Substitutions in a minibinder against an actinomycete carrier domain-containing protein

Target, a carrier domain-containing protein from Actinomycetes (possibly one domain of it): MASAPWNETFETALRRGLPGLPAGEALPADVPLDAYGLDSLALIGVVGALETAFGVGLTGRVTVPVRTLTARLLWRAVETARRADGDDGRAGGAGTPGPSPWALA

Starting minibinder, 79 residues: MSEKLRKFLESLRKKAKERGISKEEFKRLLRHQIERGLGLLIYIMRDEGFTEKEIKEVRPTLPEDVKEFIKELEKSPNN

This is the structural model for those sequences.
């Protein structure tokens, strides 16, 4: 039973950009991510990992100021991108994250 | 490339060094952004105080400027 509005792939990729969030602590949906140490470099890494993992483009879908960006808003960007690509009849592209500090093995 | 863009890219490199991210991984992150379009980089530039005028001035050459920054990193023996 999942208590988060997103899946494990999203949470794992995002947590890699949040050094201030303890591993045992739940990722809140509506807390600005800069509270957990998200900065411009981490955002580049996280967005890249999400694009690879979900096989989507997120260009132009993160439009709020970085200081107000939350996990919910980022997940909605991923969802919107997946709907734009997946509803055309292609789902489950094999987007494995590349070798990087932000990627999952 | 403009001085403001150079300072921005150097600030990203500084953050990468502070987090222990190698030069090779940092270059990979930038190359990935070039491949996906530079919209995220522009969004971050705007968030960090680039005006719309400054963005319009850098945007036509931004892919080449980022590639040049990567080449400059390759010339350095530093991590």

The site centered on a target helix bearing the hydrophobic Leu41, Leu43, Ile44 and Val47, flanked by Asp39 and Ser40 at one end and Glu51 at the other. It extended onto the target's Val62 to Val66 stretch. The binder's first helix lay by the Asp39 end, its second reached Glu51, and its third spanned the hydrophobic patch and the adjoining stretch. All structures and binding effects described here were computed, not measured.

Each variant was made from, and compared with, the current lead, meaning the best design so far. Substitutions were always in the binder.

Variant 1. Leu12, which touched target Ser40 and Ile44 from the first helix, was changed to Met. The substitution was predicted to impair binding and was dropped. Met12 kept only the Ile44 contact, and binder Arg19 lost its hydrogen bond to the target's Gly37 backbone. The flexible, unbranched chain may have filled this space less well.

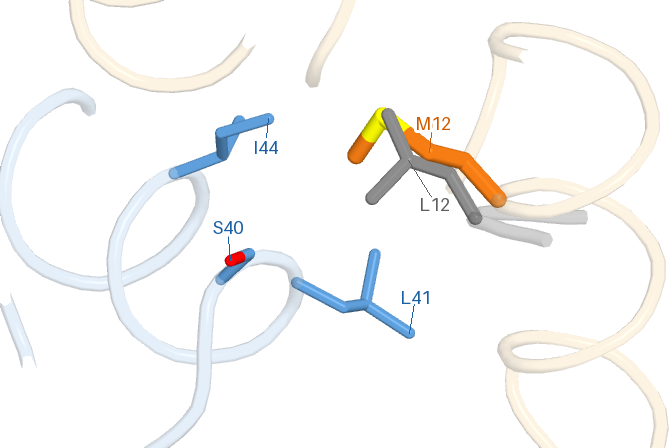
Leu12 to Met beside target Ser40, Leu41 and Ile44, with the old side chain gray, the new one orange and target residues blue. In every panel, a dashed line is a polar contact in that particular model; the text follows the consensus of the predictions, so the two can differ.

Variant 2. In the third helix, Leu40 rested against target Ile44 and Val47 and was changed to Phe. This was a better predicted binder and became the current lead. Phe40 kept those contacts and added target Leu43 and Val62, although binder Leu12 lost touch with target Ser40. The larger ring probably covered the hydrophobic patch more completely.

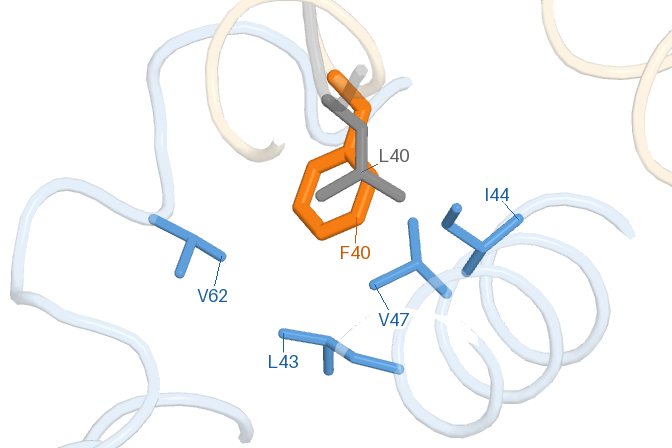
Leu40 to Phe with target Leu43, Ile44, Val47 and Val62.

Variant 3. Arg36 to Thr was combined with Tyr43 to Ile. Arg36, in the second helix, had formed a salt bridge with target Glu51; Tyr43, in the third, had touched target Val62, Thr63 and Val66 and hydrogen-bonded to the Val64 backbone. The pair was computed to be strongly unfavorable and was discarded. The Thr36 backbone bonded to target Thr59, and Ile43 reached only Val62. Losing either the salt bridge or tyrosine's reach could have been responsible.

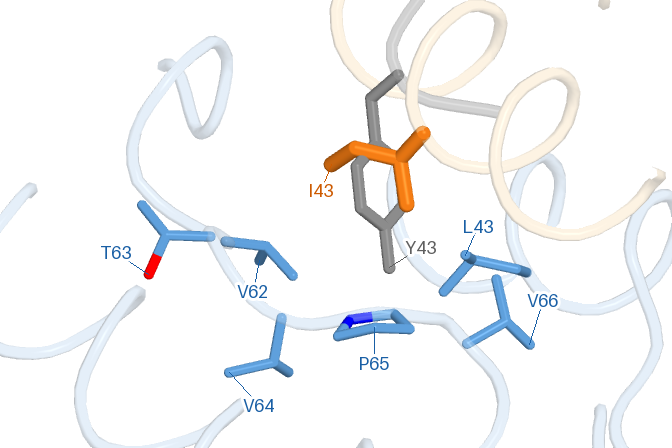
Tyr43 to Ile with target Leu43 and Val62 through Val66.

Variant 4. Leu12, then against target Leu41 and Ile44, was changed to Asn, and Ile21, a loop residue also touching Leu41, to Leu. The variant scored far below the current lead. Asn12 hydrogen-bonded to target Ser40, while Leu21 met target Trp102 instead. A polar bond was plausibly a poor exchange for hydrophobic cover of the helix, though neither substitution was tested alone.

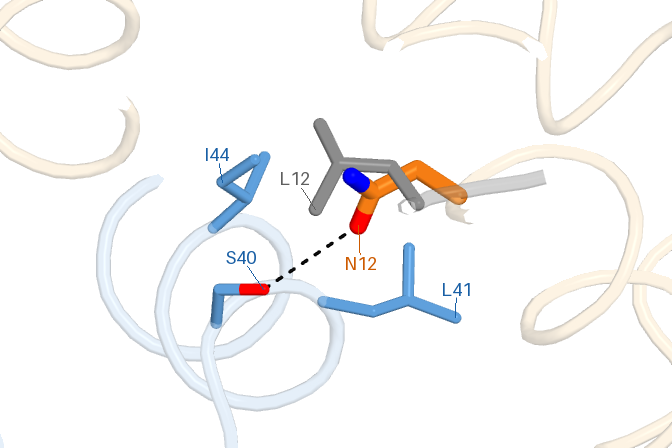
Leu12 to Asn with target Ser40, Leu41 and Ile44.

Variant 5. Leu73, in the fourth helix and without lasting target contact, was changed to Ile. This was predicted to be helpful and was carried forward. Ile73 also stayed off the target, while binder Arg19 replaced binder Lys15 against target Leu41. The contacts offered no clear explanation for the gain.

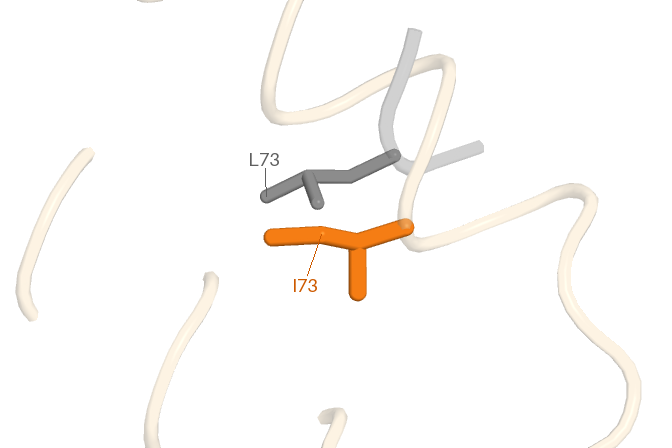
Leu73 to Ile, with no target residue near enough to draw.

Variant 6. Phe40 to Leu and Asp47 to Ser both altered the third helix. Phe40 had covered target Leu43, Ile44, Val47 and Val62; Asp47 had touched target Pro65 and Val66 and hydrogen-bonded to the Val66 backbone. Together they were predicted to impair binding greatly, and neither was kept. Leu40 reached only Ile44 and Val47, and Ser47 touched Val66 without the bond. Both smaller side chains gave up contacts, so either may have contributed.

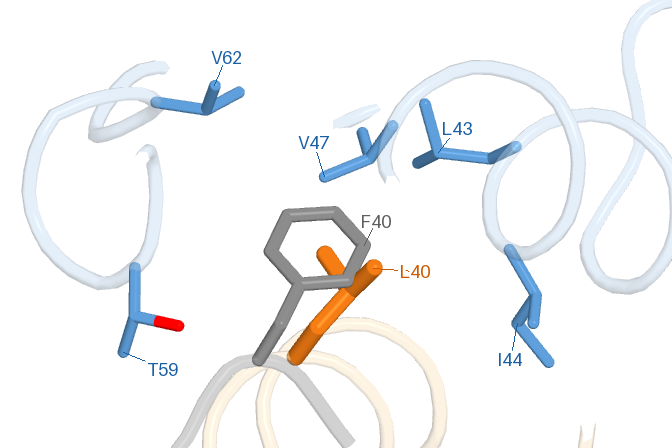
Phe40 to Leu with target Leu43, Ile44, Val47, Thr59 and Val62.

Variant 7. Arg19 to Met was paired with Arg36 to Lys. Arg19, in the first helix, had formed a salt bridge with target Asp39 and touched Leu41; Arg36 had engaged target Glu51 and the Val56 backbone. The result, a much poorer predicted binder, was set aside. The binder shifted, placing Met19 against target Arg16, Ala42 and Gly45, while Lys36 only grazed target Thr59. Binder Tyr43 also left target Val62 and Val66. Losing salt bridges at both ends of the site may have let the binder slide.

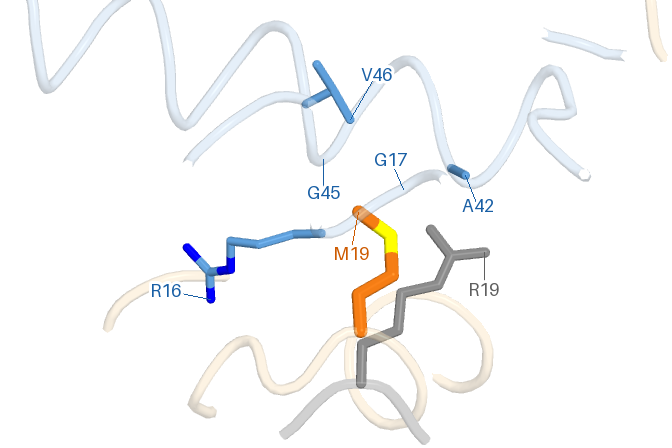
Arg19 to Met near target Arg16, Ala42 and Gly45, with the old binder superimposed on the new pose.

Variant 8. Leu29, a second-helix residue that brushed target Leu41, Ile44 and Gly45, was changed to Arg. The substitution was computed to be unfavorable and was not retained. Arg29 hydrogen-bonded to the Leu41 backbone and lay against Gly45. These added contacts did not explain the result; placing a charge beside a hydrophobic surface may have cost more than they returned.

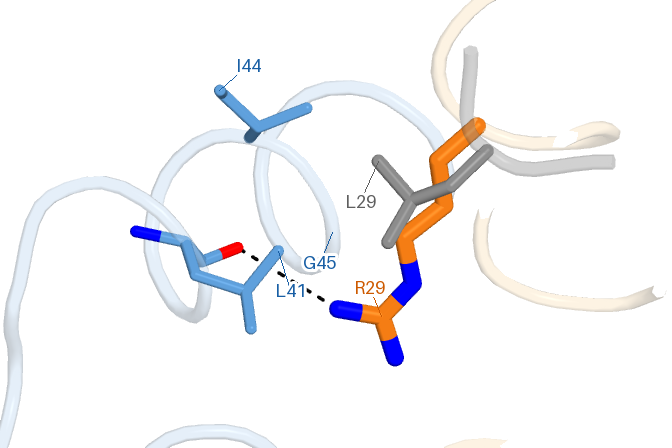
Leu29 to Arg with target Leu41, Ile44 and Gly45.

Variant 9. Phe40, spanning target Leu43, Ile44, Val47 and Val62, was changed to Leu on its own. This was predicted to be very harmful, so Phe stayed. Leu40 again failed to reach Leu43 and Val62. The reversal alone was thus enough for a large drop, which supported the inference from variant 2 that the ring usefully bridged the target's helix and neighboring loop.

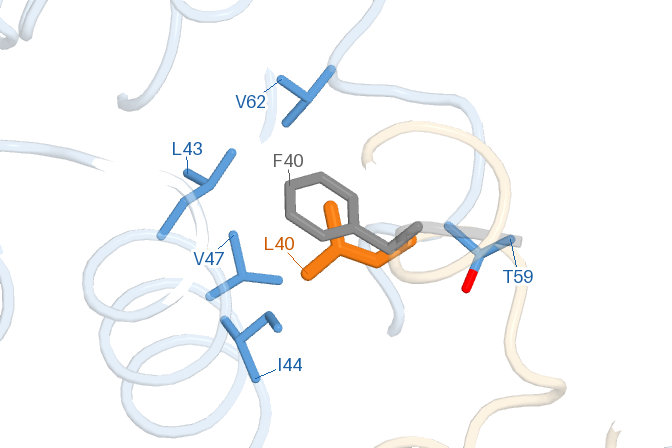
Phe40 to Leu among target Leu43, Ile44, Val47, Thr59 and Val62.

Variant 10. Lys15, then in only glancing contact with target Asp39 and Leu41 from the first helix, was changed to Arg. The variant scored below the current lead. Arg15 formed a salt bridge with Asp39, so the contacts did not account for the loss. Binder Arg19 already paired with that carboxylate, and another arginine may have crowded it.

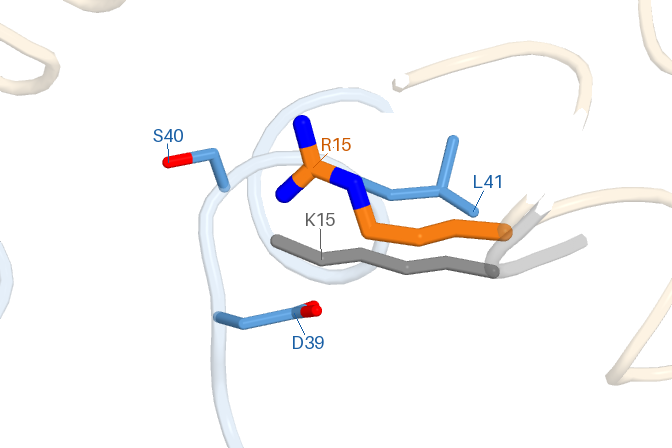
Lys15 to Arg with target Asp39, Ser40 and Leu41.

Variant 11. His32, in the second helix, lay over target Gly48 and hydrogen-bonded to Glu51. Changing it to Asn was computed to be highly unfavorable, and His was retained. Asn32 made no lasting target contact, and binder Arg36 traded its bond to the target's Val56 backbone for one to Thr52. Asn was probably too short to reach the surface left open by the glycine.

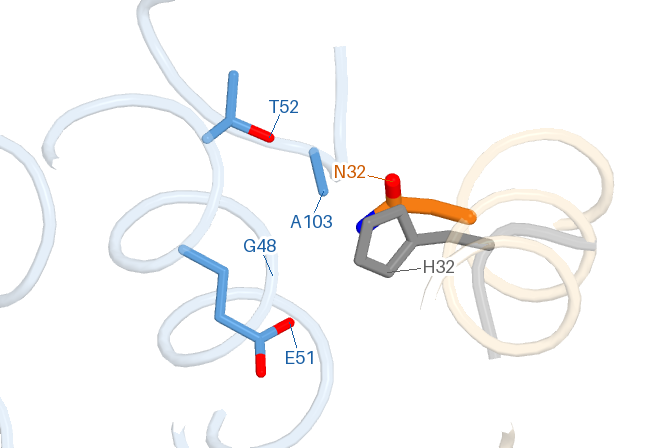
His32 to Asn with target Gly48, Glu51, Thr52 and Ala103.

Variant 12. Asp47, which touched target Pro65 and Val66 and bonded to the Val66 backbone, was changed to Met. This gave a poorer predicted binder and was dropped. Met47 kept only the Pro65 contact. Its nonpolar chain presumably could not replace a carboxylate as a partner for exposed backbone.

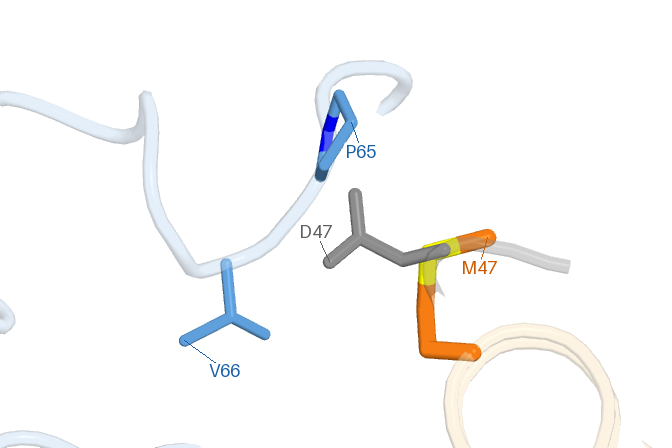
Asp47 to Met with target Pro65 and Val66.

Variant 13. Arg36 to Thr was combined with Glu48 to Asn. Arg36 had engaged target Glu51 and the Val56 backbone, and Glu48, in the third helix, had hydrogen-bonded to target Ser40. The pair was predicted to be about neutral, leaving the current lead in place. Asn48 preserved the Ser40 bond, while Thr36 only skimmed target Glu51 and Thr59. The salt bridge therefore looked dispensable here, which pointed to Tyr43 to Ile as the likelier problem in variant 3 without proving it.

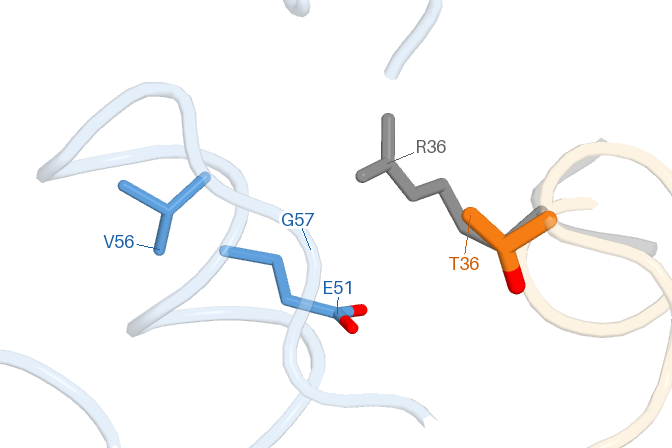
Arg36 to Thr with target Glu51, Val56 and Gly57.

Variant 14. Gln33, against target Ile44 from the second helix, and Gly39, just brushing target Thr59 from the third, were both changed to Asn. The variant scored well below the current lead. Asn33 scarcely reached Ile44, whereas Asn39 pressed against Thr59. Shortening the first side chain may have loosened the fit, or adding the second may have crowded it.

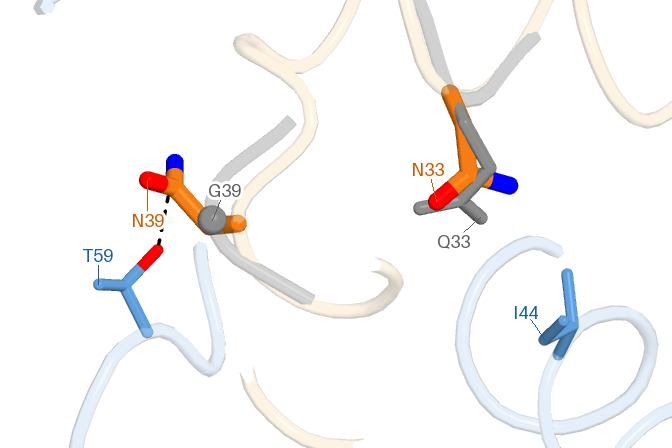
Gln33 to Asn and Gly39 to Asn near target Ile44 and Thr59, with the old binder superimposed on the new pose.

Variant 15. Phe26 to Leu and Glu35 to Ala both lay in the second helix. Phe26 had touched target Leu41, and Glu35 had no persistent target contact. The pair was predicted to improve binding and became the current lead. Leu26 only grazed Leu41, and Ala35 stayed off the target. Binder Lys15 gained a hydrogen bond to target Ser40 and took over the Leu41 contact from binder Arg19, which bonded to the target's Gly37 backbone. The smaller Leu may have let the first helix settle, or Ala may have stabilized the second; their effects were not separated.

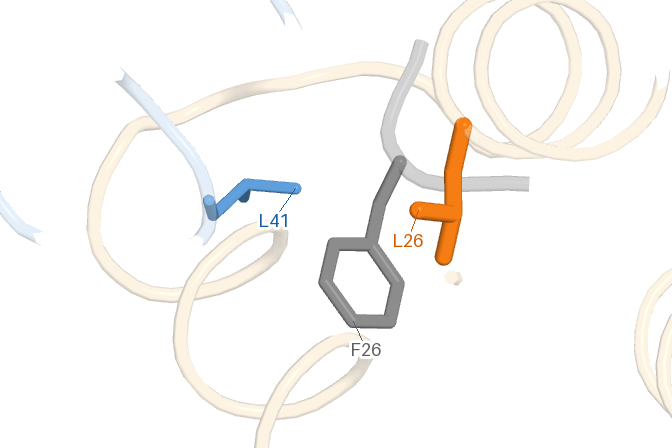
Phe26 to Leu with target Leu41.

Variant 16. His32 to Tyr accompanied Tyr43 to Gly. His32 had met target Gly48 and Glu51, while Tyr43 had touched target Val62 and Val66 and bonded to the Val64 backbone. Predicted to be severely harmful, the combination was discarded. Tyr32 reproduced the histidine's contacts, but Gly43 made none that lasted, and binder Asp47 no longer rested against target Val66. Removing the ring at position 43, and putting glycine in a helix, seemed the likelier cause.

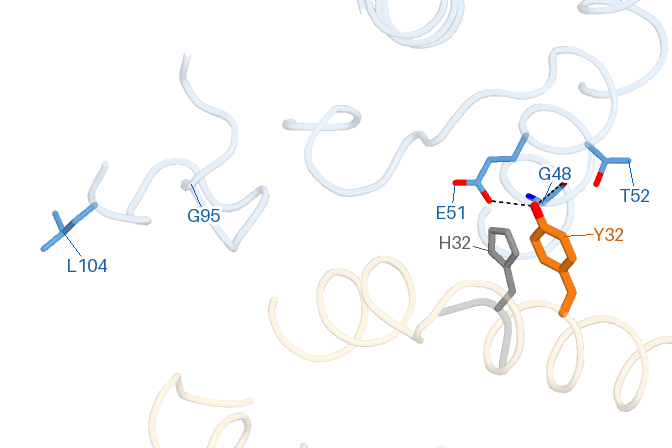
His32 to Tyr with target residues including Gly48, Glu51 and Thr52.

Variant 17. The binder's Ile44, which touched target Ser40 and Ile44 from the third helix, was changed to Val, and Glu48, bonded to the same serine, to His. This was a far poorer predicted binder and was not kept. Val44 touched only target Ile44, and His48 hardly reached Ser40. Both substitutions withdrew from that serine, which probably underlay the loss.

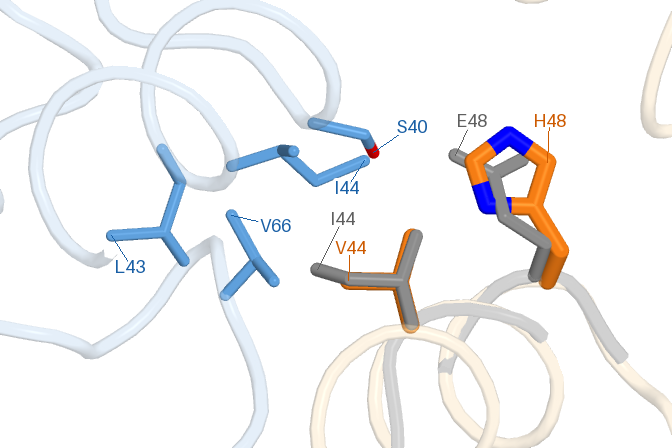
Binder Ile44 to Val and Glu48 to His with target Ser40, Leu43, Ile44 and Val66.

Variant 18. Ala16, lightly touching target Leu41 from the first helix, was changed to Tyr, and Leu29, against target Gly45, to Met. The pair was computed to be very unfavorable and was rejected. The binder shifted: Met29 met target Ile44, Tyr16 still only brushed Leu41, and binder Lys15 lost its bond to target Ser40. The bulkier or longer side chains may have disturbed the seating of the helices.

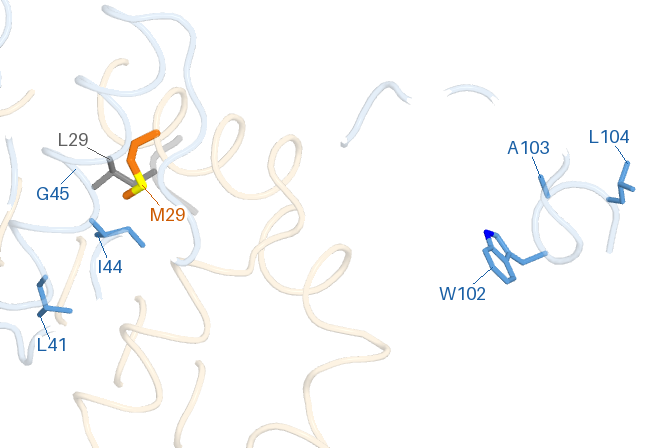
Leu29 to Met with target residues including Leu41, Ile44, Gly45 and Trp102.

The best design was variant 15, a far better predicted binder than the start, with a confidently modelled interface. It carried Phe26 to Leu, Glu35 to Ala, Leu40 to Phe and Leu73 to Ile.

Final sequence: MSEKLRKFLESLRKKAKERGISKEELKRLLRHQIARGLGFLIYIMRDEGFTEKEIKEVRPTLPEDVKEFIKEIEKSPNN

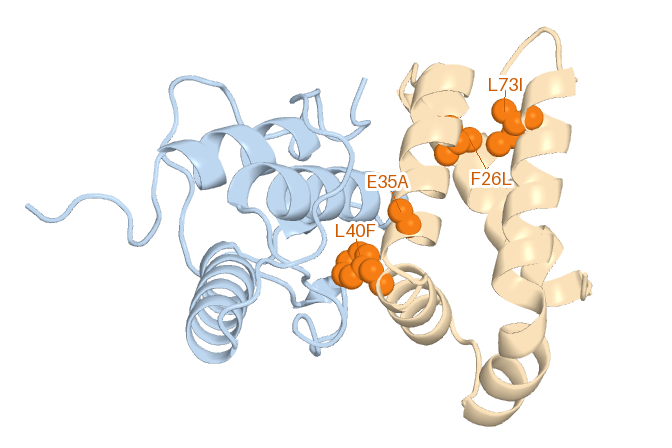
The final complex, with the target pale blue, the binder pale orange and side chains that differ from the start as orange spheres.

Overall, the predictions favored a well-filled hydrophobic center. At binder position 40, Phe outperformed Leu, apparently by reaching target Leu43 and Val62 as well as Ile44 and Val47. Around it, binder Leu12, Gln33 and Ile44 covered the target helix, and binder Tyr43 supplied a ring and a hydroxyl to the target's Val62 to Val66 stretch. Of those four, only Leu12 was varied alone.

At the edges, the predictions favored polar side chains with suitable reach: His32 over target Gly48 and Glu51, Asp47 at the target's Val66 backbone, and Lys15 and Arg19 around target Asp39 and Ser40. Position 48 seemed to need a hydrogen-bond partner for that serine, which Glu or Asn supplied, whereas the Arg36 salt bridge appeared replaceable. Some gains came from positions with little or no target contact.

The predictions argued against shrinking binder positions 32, 40 and probably 43, against Met at 12 or 47, and against Arg at 15 or 29, where even a new salt bridge or hydrogen bond left a poorer predicted binder.